Engineer: What is the target, and where does the binder sit?

Analyst: It is a possible adhesin/hemolysin from Eubacteriales, perhaps just one domain. The site is a largely hydrophobic surface of helices, strands and loops. Every structure and binding effect we discuss is computed, not measured.

Engineer: The target sequence is MFESALGYNKSNADVLMKQIYDKLSKSGAIVGKLDQYGQRYTVDMLIEGVNGKVATVRTGWILKTGSNIPELTTIYVK

The starting design, a 67-residue minibinder, is GLYFNLKKALLLLKAAEEAYKEYGDKDDFNEEGFKQYMLTKYPNDFSEKEAKAYAKSLEIFKKIFEQ

Predicted complex (target, then binder):
Amino acid sequence: MFESALGYNKSNADVLMKQIYDKLSKSGAIVGKLDQYGQRYTVDMLIEGVNGKVATVRTGWILKTGSNIPELTTIYVK
Amino acid sequence: GLYFNLKKALLLLKAAEEAYKEYGDKDDFNEEGFKQYMLTKYPNDFSEKEAKAYAKSLEIFKKIFEQ
């Protein structure tokens, strides 16, 4: 999905990860489901591909019950 | 939106970027290797328990490129 949509693969993954890093702090977290496992959040951001395309990328996070450490649960192109 | 601990999340993403750049194509690019990377590069930012918890996210990063 990331390669076909945006041209990212293992050889240029650092370019993608830097973009996510830079944009995560500028993006709002949307509160998601709360259950016995913890509180979930999503953060959406516009990511520019090396192929000139732009797509919305969603990152999913959980704060496990009793934890203040956000753990990444998912990342994908919407 | 609600802010969560962005400092820890950002540091995780930075560490993952660095690890992909340095050894992302190597056989020891795995949960234990990433935990040791974080503890070595950021010894004052993560306890071993925190590094262990974040290292479990490595499989999510690896899945980015299996699609």

How do they meet?

Analyst: The binder's opening loop and first helix lie along target Y41, W61, L24 and Y21. Its third helix covers target I69 through I75.

Engineer: The first candidate is S57E. What happens when this third-helix serine, which grazes target E71 and L72, becomes glutamate?

Analyst: It is predicted to impair binding severely, and no reliable pose emerges. A negative charge beside target E71 is a plausible cause. The start remains the working design.

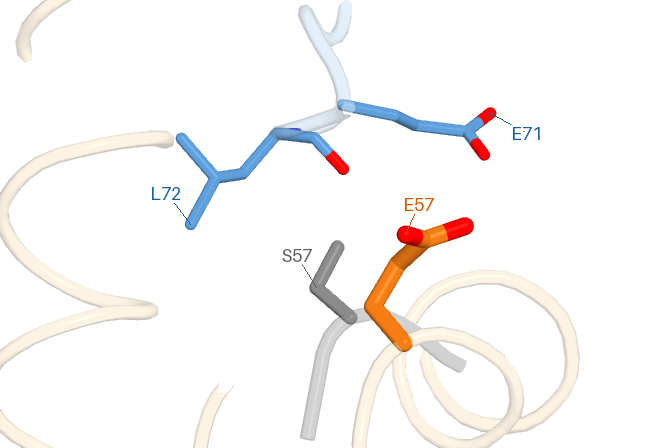
S57E beside target E71 and L72, with the old side chain gray, the new one orange and target residues blue. The close-ups each come from a single predicted structure, whose polar contacts are dashed; the text counts only contacts that most of the models share.

Engineer: What about F4I? This loop phenylalanine rests against target A29, Y41, W61 and P70.

Analyst: That is predicted to impair binding, leaving the binder's placement uncertain. Isoleucine is hydrophobic too, but probably cannot span those residues as a flat ring does.

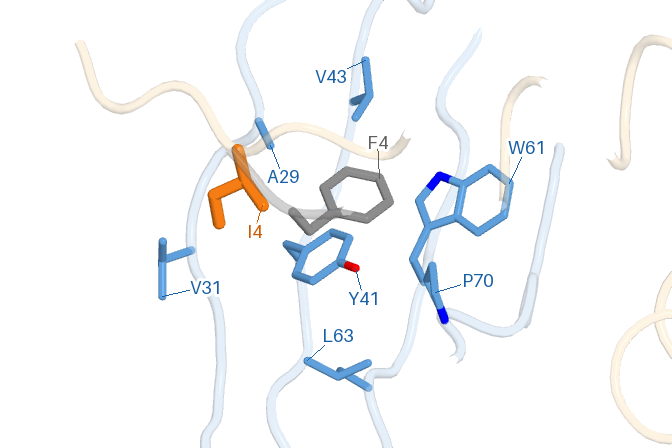
F4I amid target A29, Y41, W61 and P70.

Engineer: F61W enlarges a third-helix ring that touches target M17 and L72. How does it fare?

Analyst: Again the swap is predicted to impair binding, with no trustworthy pose. Tryptophan may be too bulky here, though there are no contacts to confirm that.

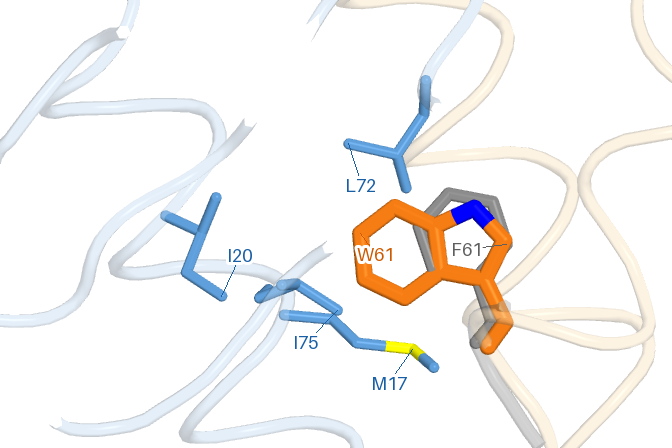
F61W with target M17, I20, L72 and I75.

Engineer: And L10A, in the first helix, where leucine meets target Y21, L24 and S25?

Analyst: This is predicted to improve binding and becomes the working design. Alanine still touches target Y21 and L24, while binder L13 and Y20 lose some contacts. A small side chain may let the helix settle more comfortably, but the contacts alone don't explain the gain.

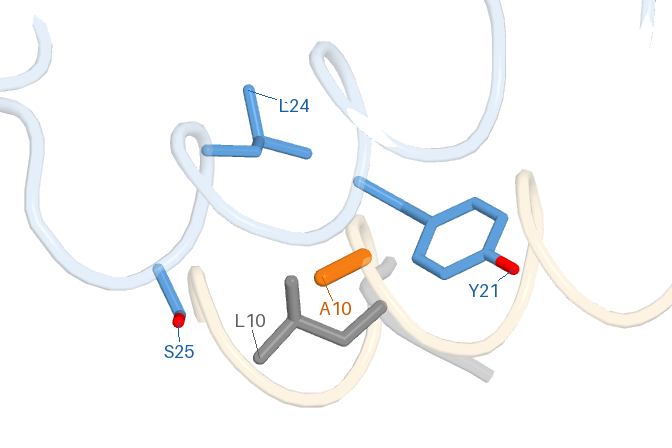
L10A facing target Y21, L24 and S25.

Engineer: Next is L6V+A9E+K14R+Y54S. Binder L6 skims the area around target L24 and V43, A9 touches target W61 and P70, K14 meets target Y21, and Y54 covers target I69 and P70.

Analyst: Together they are predicted to impair binding. The pose shifts: V6 touches target S25, E9 keeps only target P70, and R14 and S54 make no lasting contact. Binder E17 also ends up near the like-charged target D14. Removing a ring and placing charge against a hydrophobic surface could both hurt, but no swap is isolated.

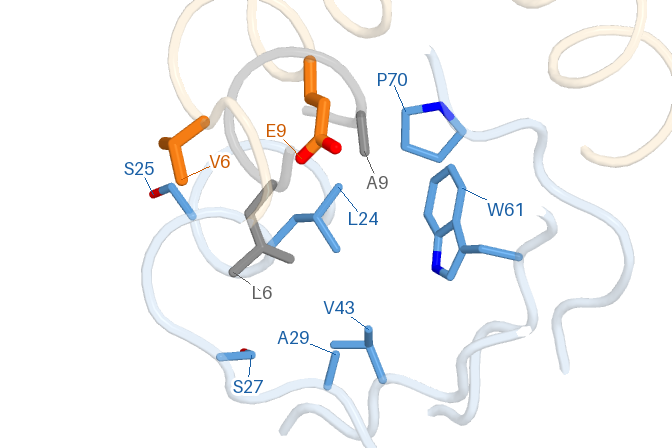
A9E and L6V near target L24, S25, V43, W61 and P70.

Engineer: What does L13Y do? In the working design, that first-helix leucine leans on target W61.

Analyst: It is predicted to impair binding, even though tyrosine reaches target M17, I20, Y21, L24, W61, L72 and I75. Perhaps it crowds the center of the interface or buries its hydroxyl without a partner. Touching more residues need not mean fitting better.

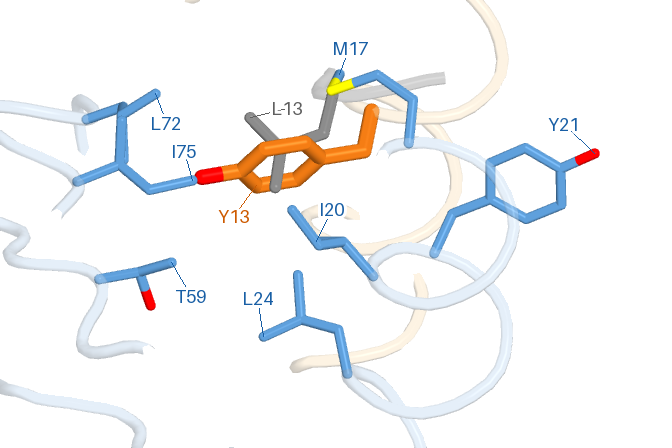
L13Y among target M17, I20, Y21, L24, L72 and I75.

Engineer: Consider L12V+E17Y+S57Q+I64F. Binder L12 touches target W61, and E17 lies against target D14 and M17. Binder S57 now hydrogen-bonds to the target L72 backbone, and I64 meets target F2, M17 and I75.

Analyst: The set is predicted to improve binding, so all four swaps enter the working design. V12 has no persistent contact. Y17 lies against target A13, D14 and M17 and hydrogen-bonds to D14. Q57 touches target E71 and hydrogen-bonds to the backbone of target P70 and L72, while F64 adds target I20. Replacing an acid beside an acid, pairing with exposed backbone and filling hydrophobic space could each help, so the credit is shared.

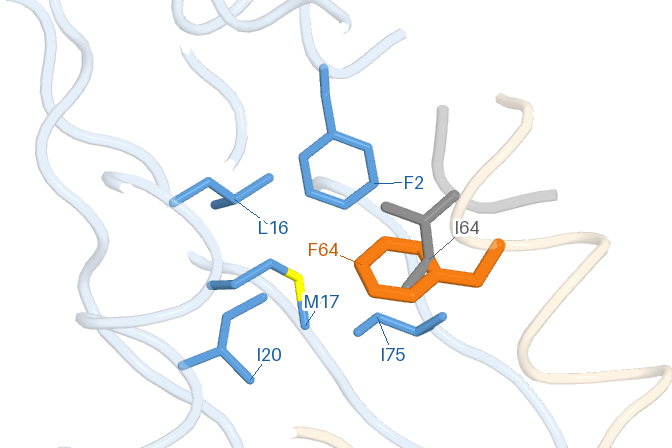
I64F with target F2, L16, M17, I20 and I75.

Engineer: How about Y54R, replacing the third-helix tyrosine on target I69?

Analyst: The arginine is predicted to impair binding. It hydrogen-bonds to the target P70 backbone, but binder Q57 loses its own bond there, and the contact with target I69 disappears. An aromatic ring likely covers this nonpolar stretch better.

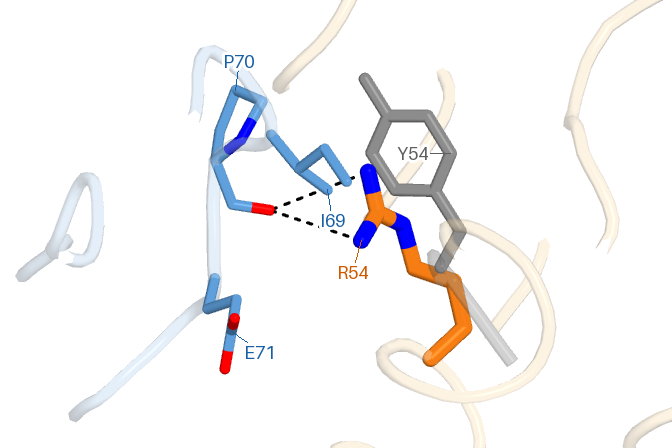
Y54R near target I69, P70 and E71.

Engineer: Take K14E+Q57K+I60Y+Q67E. Binder K14 touches target Y21, Q57 bonds to the backbone of target P70 and L72, I60 rests on target T73, and Q67 brushes target F2 and I75.

Analyst: This combination is predicted to impair binding sharply. E14 stays on target Y21, but Y60 and E67 find no stable partner. K57 forms a salt bridge with target E71, yet loses the backbone bonds and approaches the positive target K64. That may be a poor trade, though the other swaps could contribute.

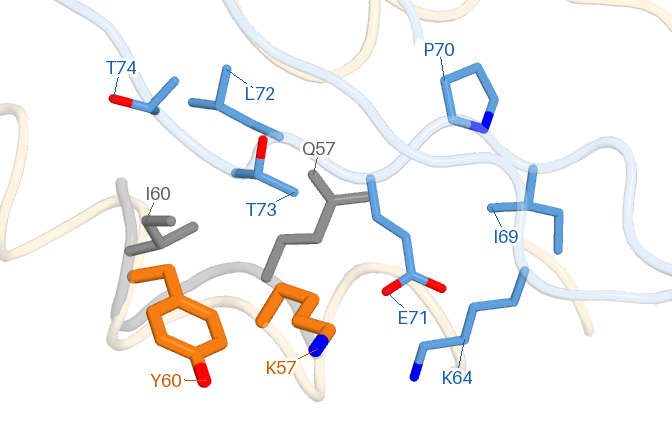
Q57K and I60Y with target K64, P70, E71, L72 and T73.

Engineer: What of L2I? This loop leucine only grazes target A29 and Y41.

Analyst: Predicted binding is about the same, so the working design stands. Isoleucine just brushes target A29, and such a marginal contact probably matters little.

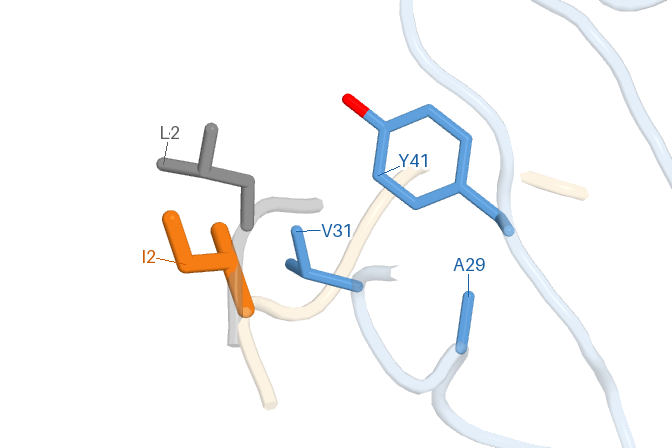
L2I near target A29, V31 and Y41.

Engineer: And L6M, early in the first helix, where leucine now touches target S27, G28 and V43?

Analyst: It is predicted to leave binding essentially unchanged and is not kept. Methionine lies against target L24 and W61 instead, apparently exchanging one hydrophobic contact area for a comparable one.

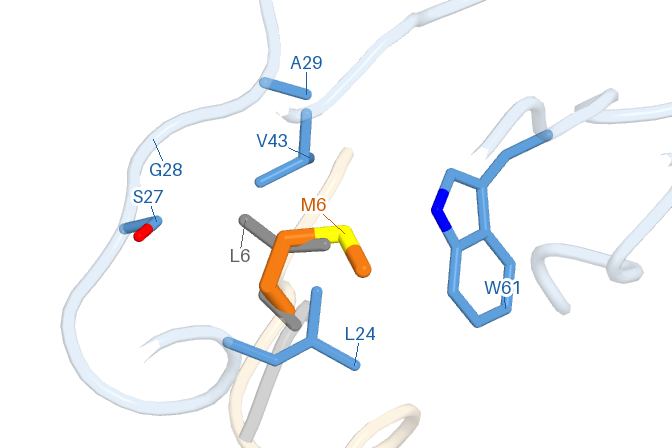
L6M among target L24, S27, G28, V43 and W61.

Engineer: A53F puts a ring where a third-helix alanine touches target I69. What follows?

Analyst: No real change in binding is predicted, and alanine stays. The ring touches target I69 and E71, but binder Q57 loses its backbone hydrogen bonds. Those effects may cancel.

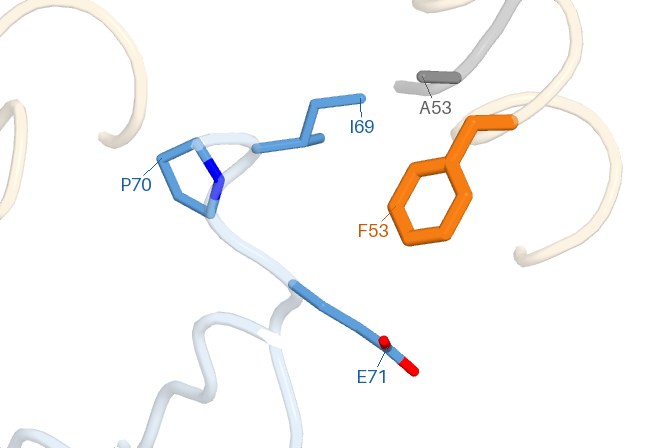
A53F beside target I69, P70 and E71.

Engineer: What about L2K, at the loop leucine that skims target A29 and Y41?

Analyst: That swap is predicted to improve binding greatly and joins the working design. Lysine itself makes no steady target contact. Elsewhere, binder F4 gains target L63, and binder K8 and A9 gain target P70, although Q57 loses its bond to that proline's backbone. Lysine may suit an exposed position better than leucine or isoleucine, letting the loop settle. The contacts don't fully explain so large an effect.

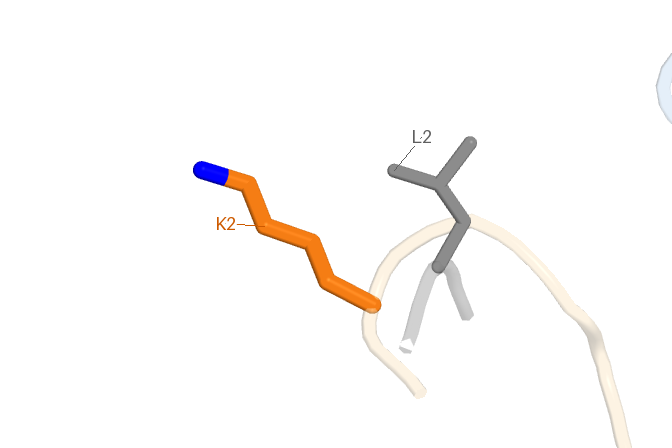
L2K, with the old binder superimposed on the new pose and no target residue near enough to draw.

Engineer: Next comes Y3L+F4W+K14N+F64L. Binder Y3 brushes target Y41 and L63, and F4 nestles among target A29, Y41, W61, L63 and P70. Binder K14 meets target Y21, and F64 covers target F2, M17, I20 and I75.

Analyst: These are predicted to impair binding badly. L3 has no lasting contact, W4 and N14 keep the same partners, and L64 loses target M17 and I20. Binder K8 and A9 also leave target P70. Tryptophan may push the loop outward while leucine underfills its site, but their effects can't be separated.

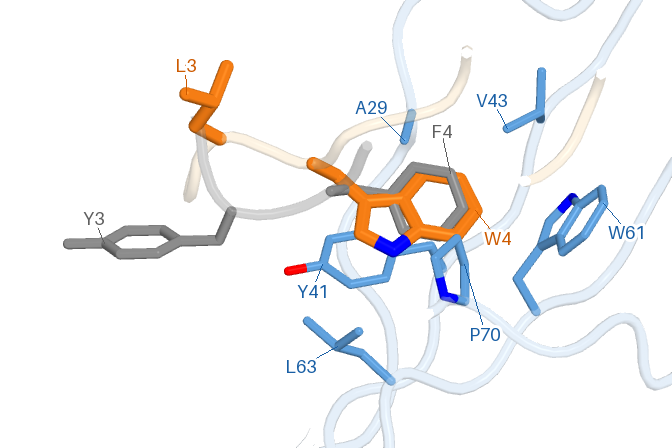
F4W and Y3L near target A29, Y41, W61, L63 and P70.

Engineer: How does F4V alone fare, in that same cluster around target Y41 and W61?

Analyst: Valine is predicted to impair binding. It retains only target Y41, and binder K8 and A9 lose target P70. As with isoleucine, a short branched side chain seems unable to replace the ring.

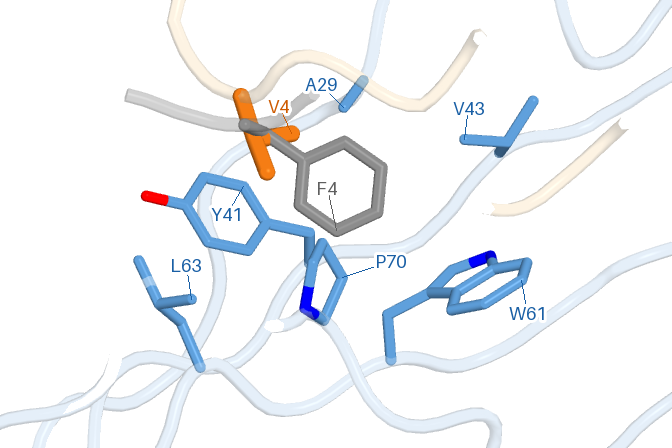
F4V amid target A29, Y41, W61, L63 and P70.

Engineer: Now K8R+K14Y+E50R+A53V. Binder K8 touches target P70, K14 touches target Y21, and both E50 and A53 meet target I69.

Analyst: The group is predicted to impair binding. Y14 spreads over target M17, K18 and Y21, and R50 and V53 keep target I69. However, R8 has no steady contact, and binder F4, A9 and L13 lose target L63, P70 and W61, respectively. Gains at the edge may come at the center's expense, with no single swap clearly responsible.

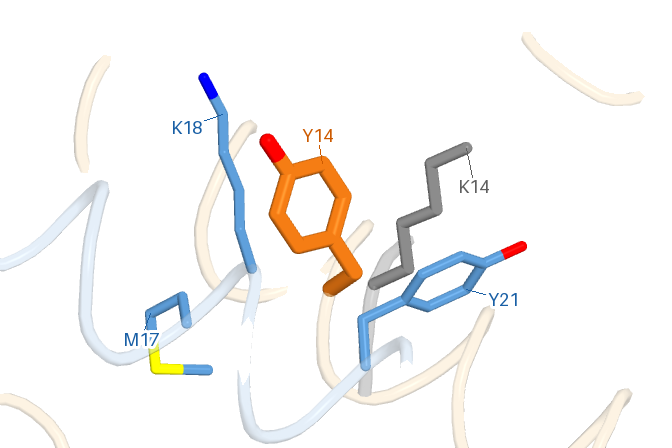
K14Y with target M17, K18 and Y21.

Engineer: And N5P+V12W+K21E+F61M? Binder N5 grazes target P70, V12 grazes target W61, K21 forms a salt bridge with target D14, and F61 rests on target L72.

Analyst: They are predicted to impair binding substantially. P5 touches target L63 and P70, and W12 reaches target W61 and L72, but M61 hardly meets L72. The salt bridge vanishes, as do the hydrogen bonds from binder Y17 to target D14 and from binder Y54 to the target P70 backbone. Charge reversal beside D14 is a reasonable suspect, though it isn't tested alone.

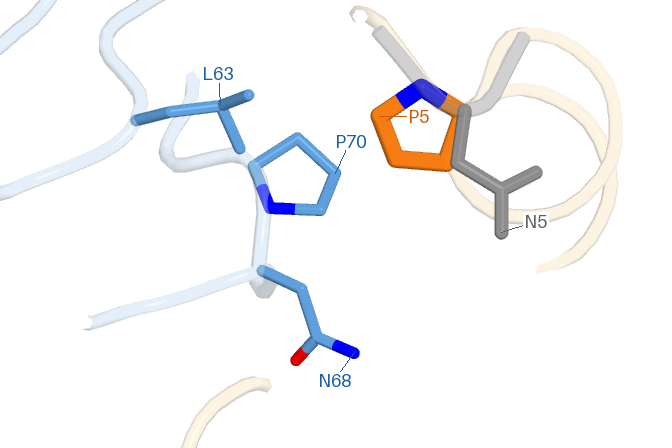
N5P near target L63, N68 and P70.

Engineer: Which design comes out best overall?

Analyst: The one carrying L2K+L10A+L12V+E17Y+S57Q+I64F. It is predicted to bind far better than the start, with a confidently modelled interface.

Its sequence is GKYFNLKKAALVLKAAYEAYKEYGDKDDFNEEGFKQYMLTKYPNDFSEKEAKAYAKQLEIFKKFFEQ

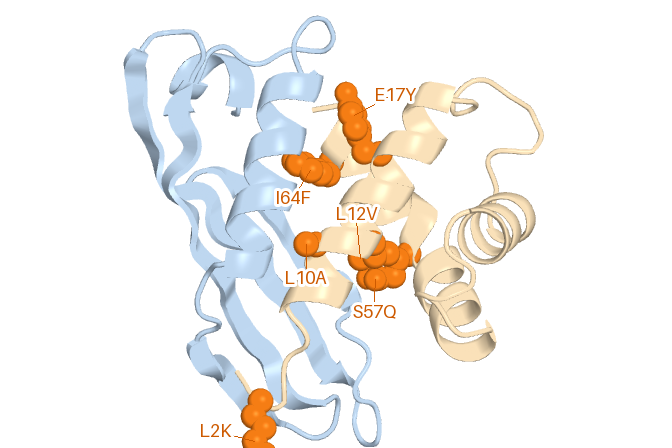
The final complex, with the target pale blue, the binder pale orange and side chains that differ from the start as orange spheres.

Engineer: What does this target want from a binder?

Analyst: The predictions favor phenylalanine at binder position 4, among target A29, Y41, W61, L63 and P70. On the third helix, they favor tyrosine at 54 over target I69 and P70, and phenylalanine at 61 against target L72. Alanine suits 10, leucine suits 13, and lysine suits position 2, off the interface.

With support only from combined swaps, they also favor phenylalanine at 64 against target F2, M17, I20 and I75, and neutral glutamine at 57 bonding to the target L72 backbone. Likewise, tyrosine at 17 and lysine at 21 complement target D14.

They argue against acids facing target E71 and probably D14, smaller branched side chains at 4, arginine at 54, and extra bulk at 13 or 61. Added contacts appear worthwhile only when the existing packing and hydrogen bonds largely survive.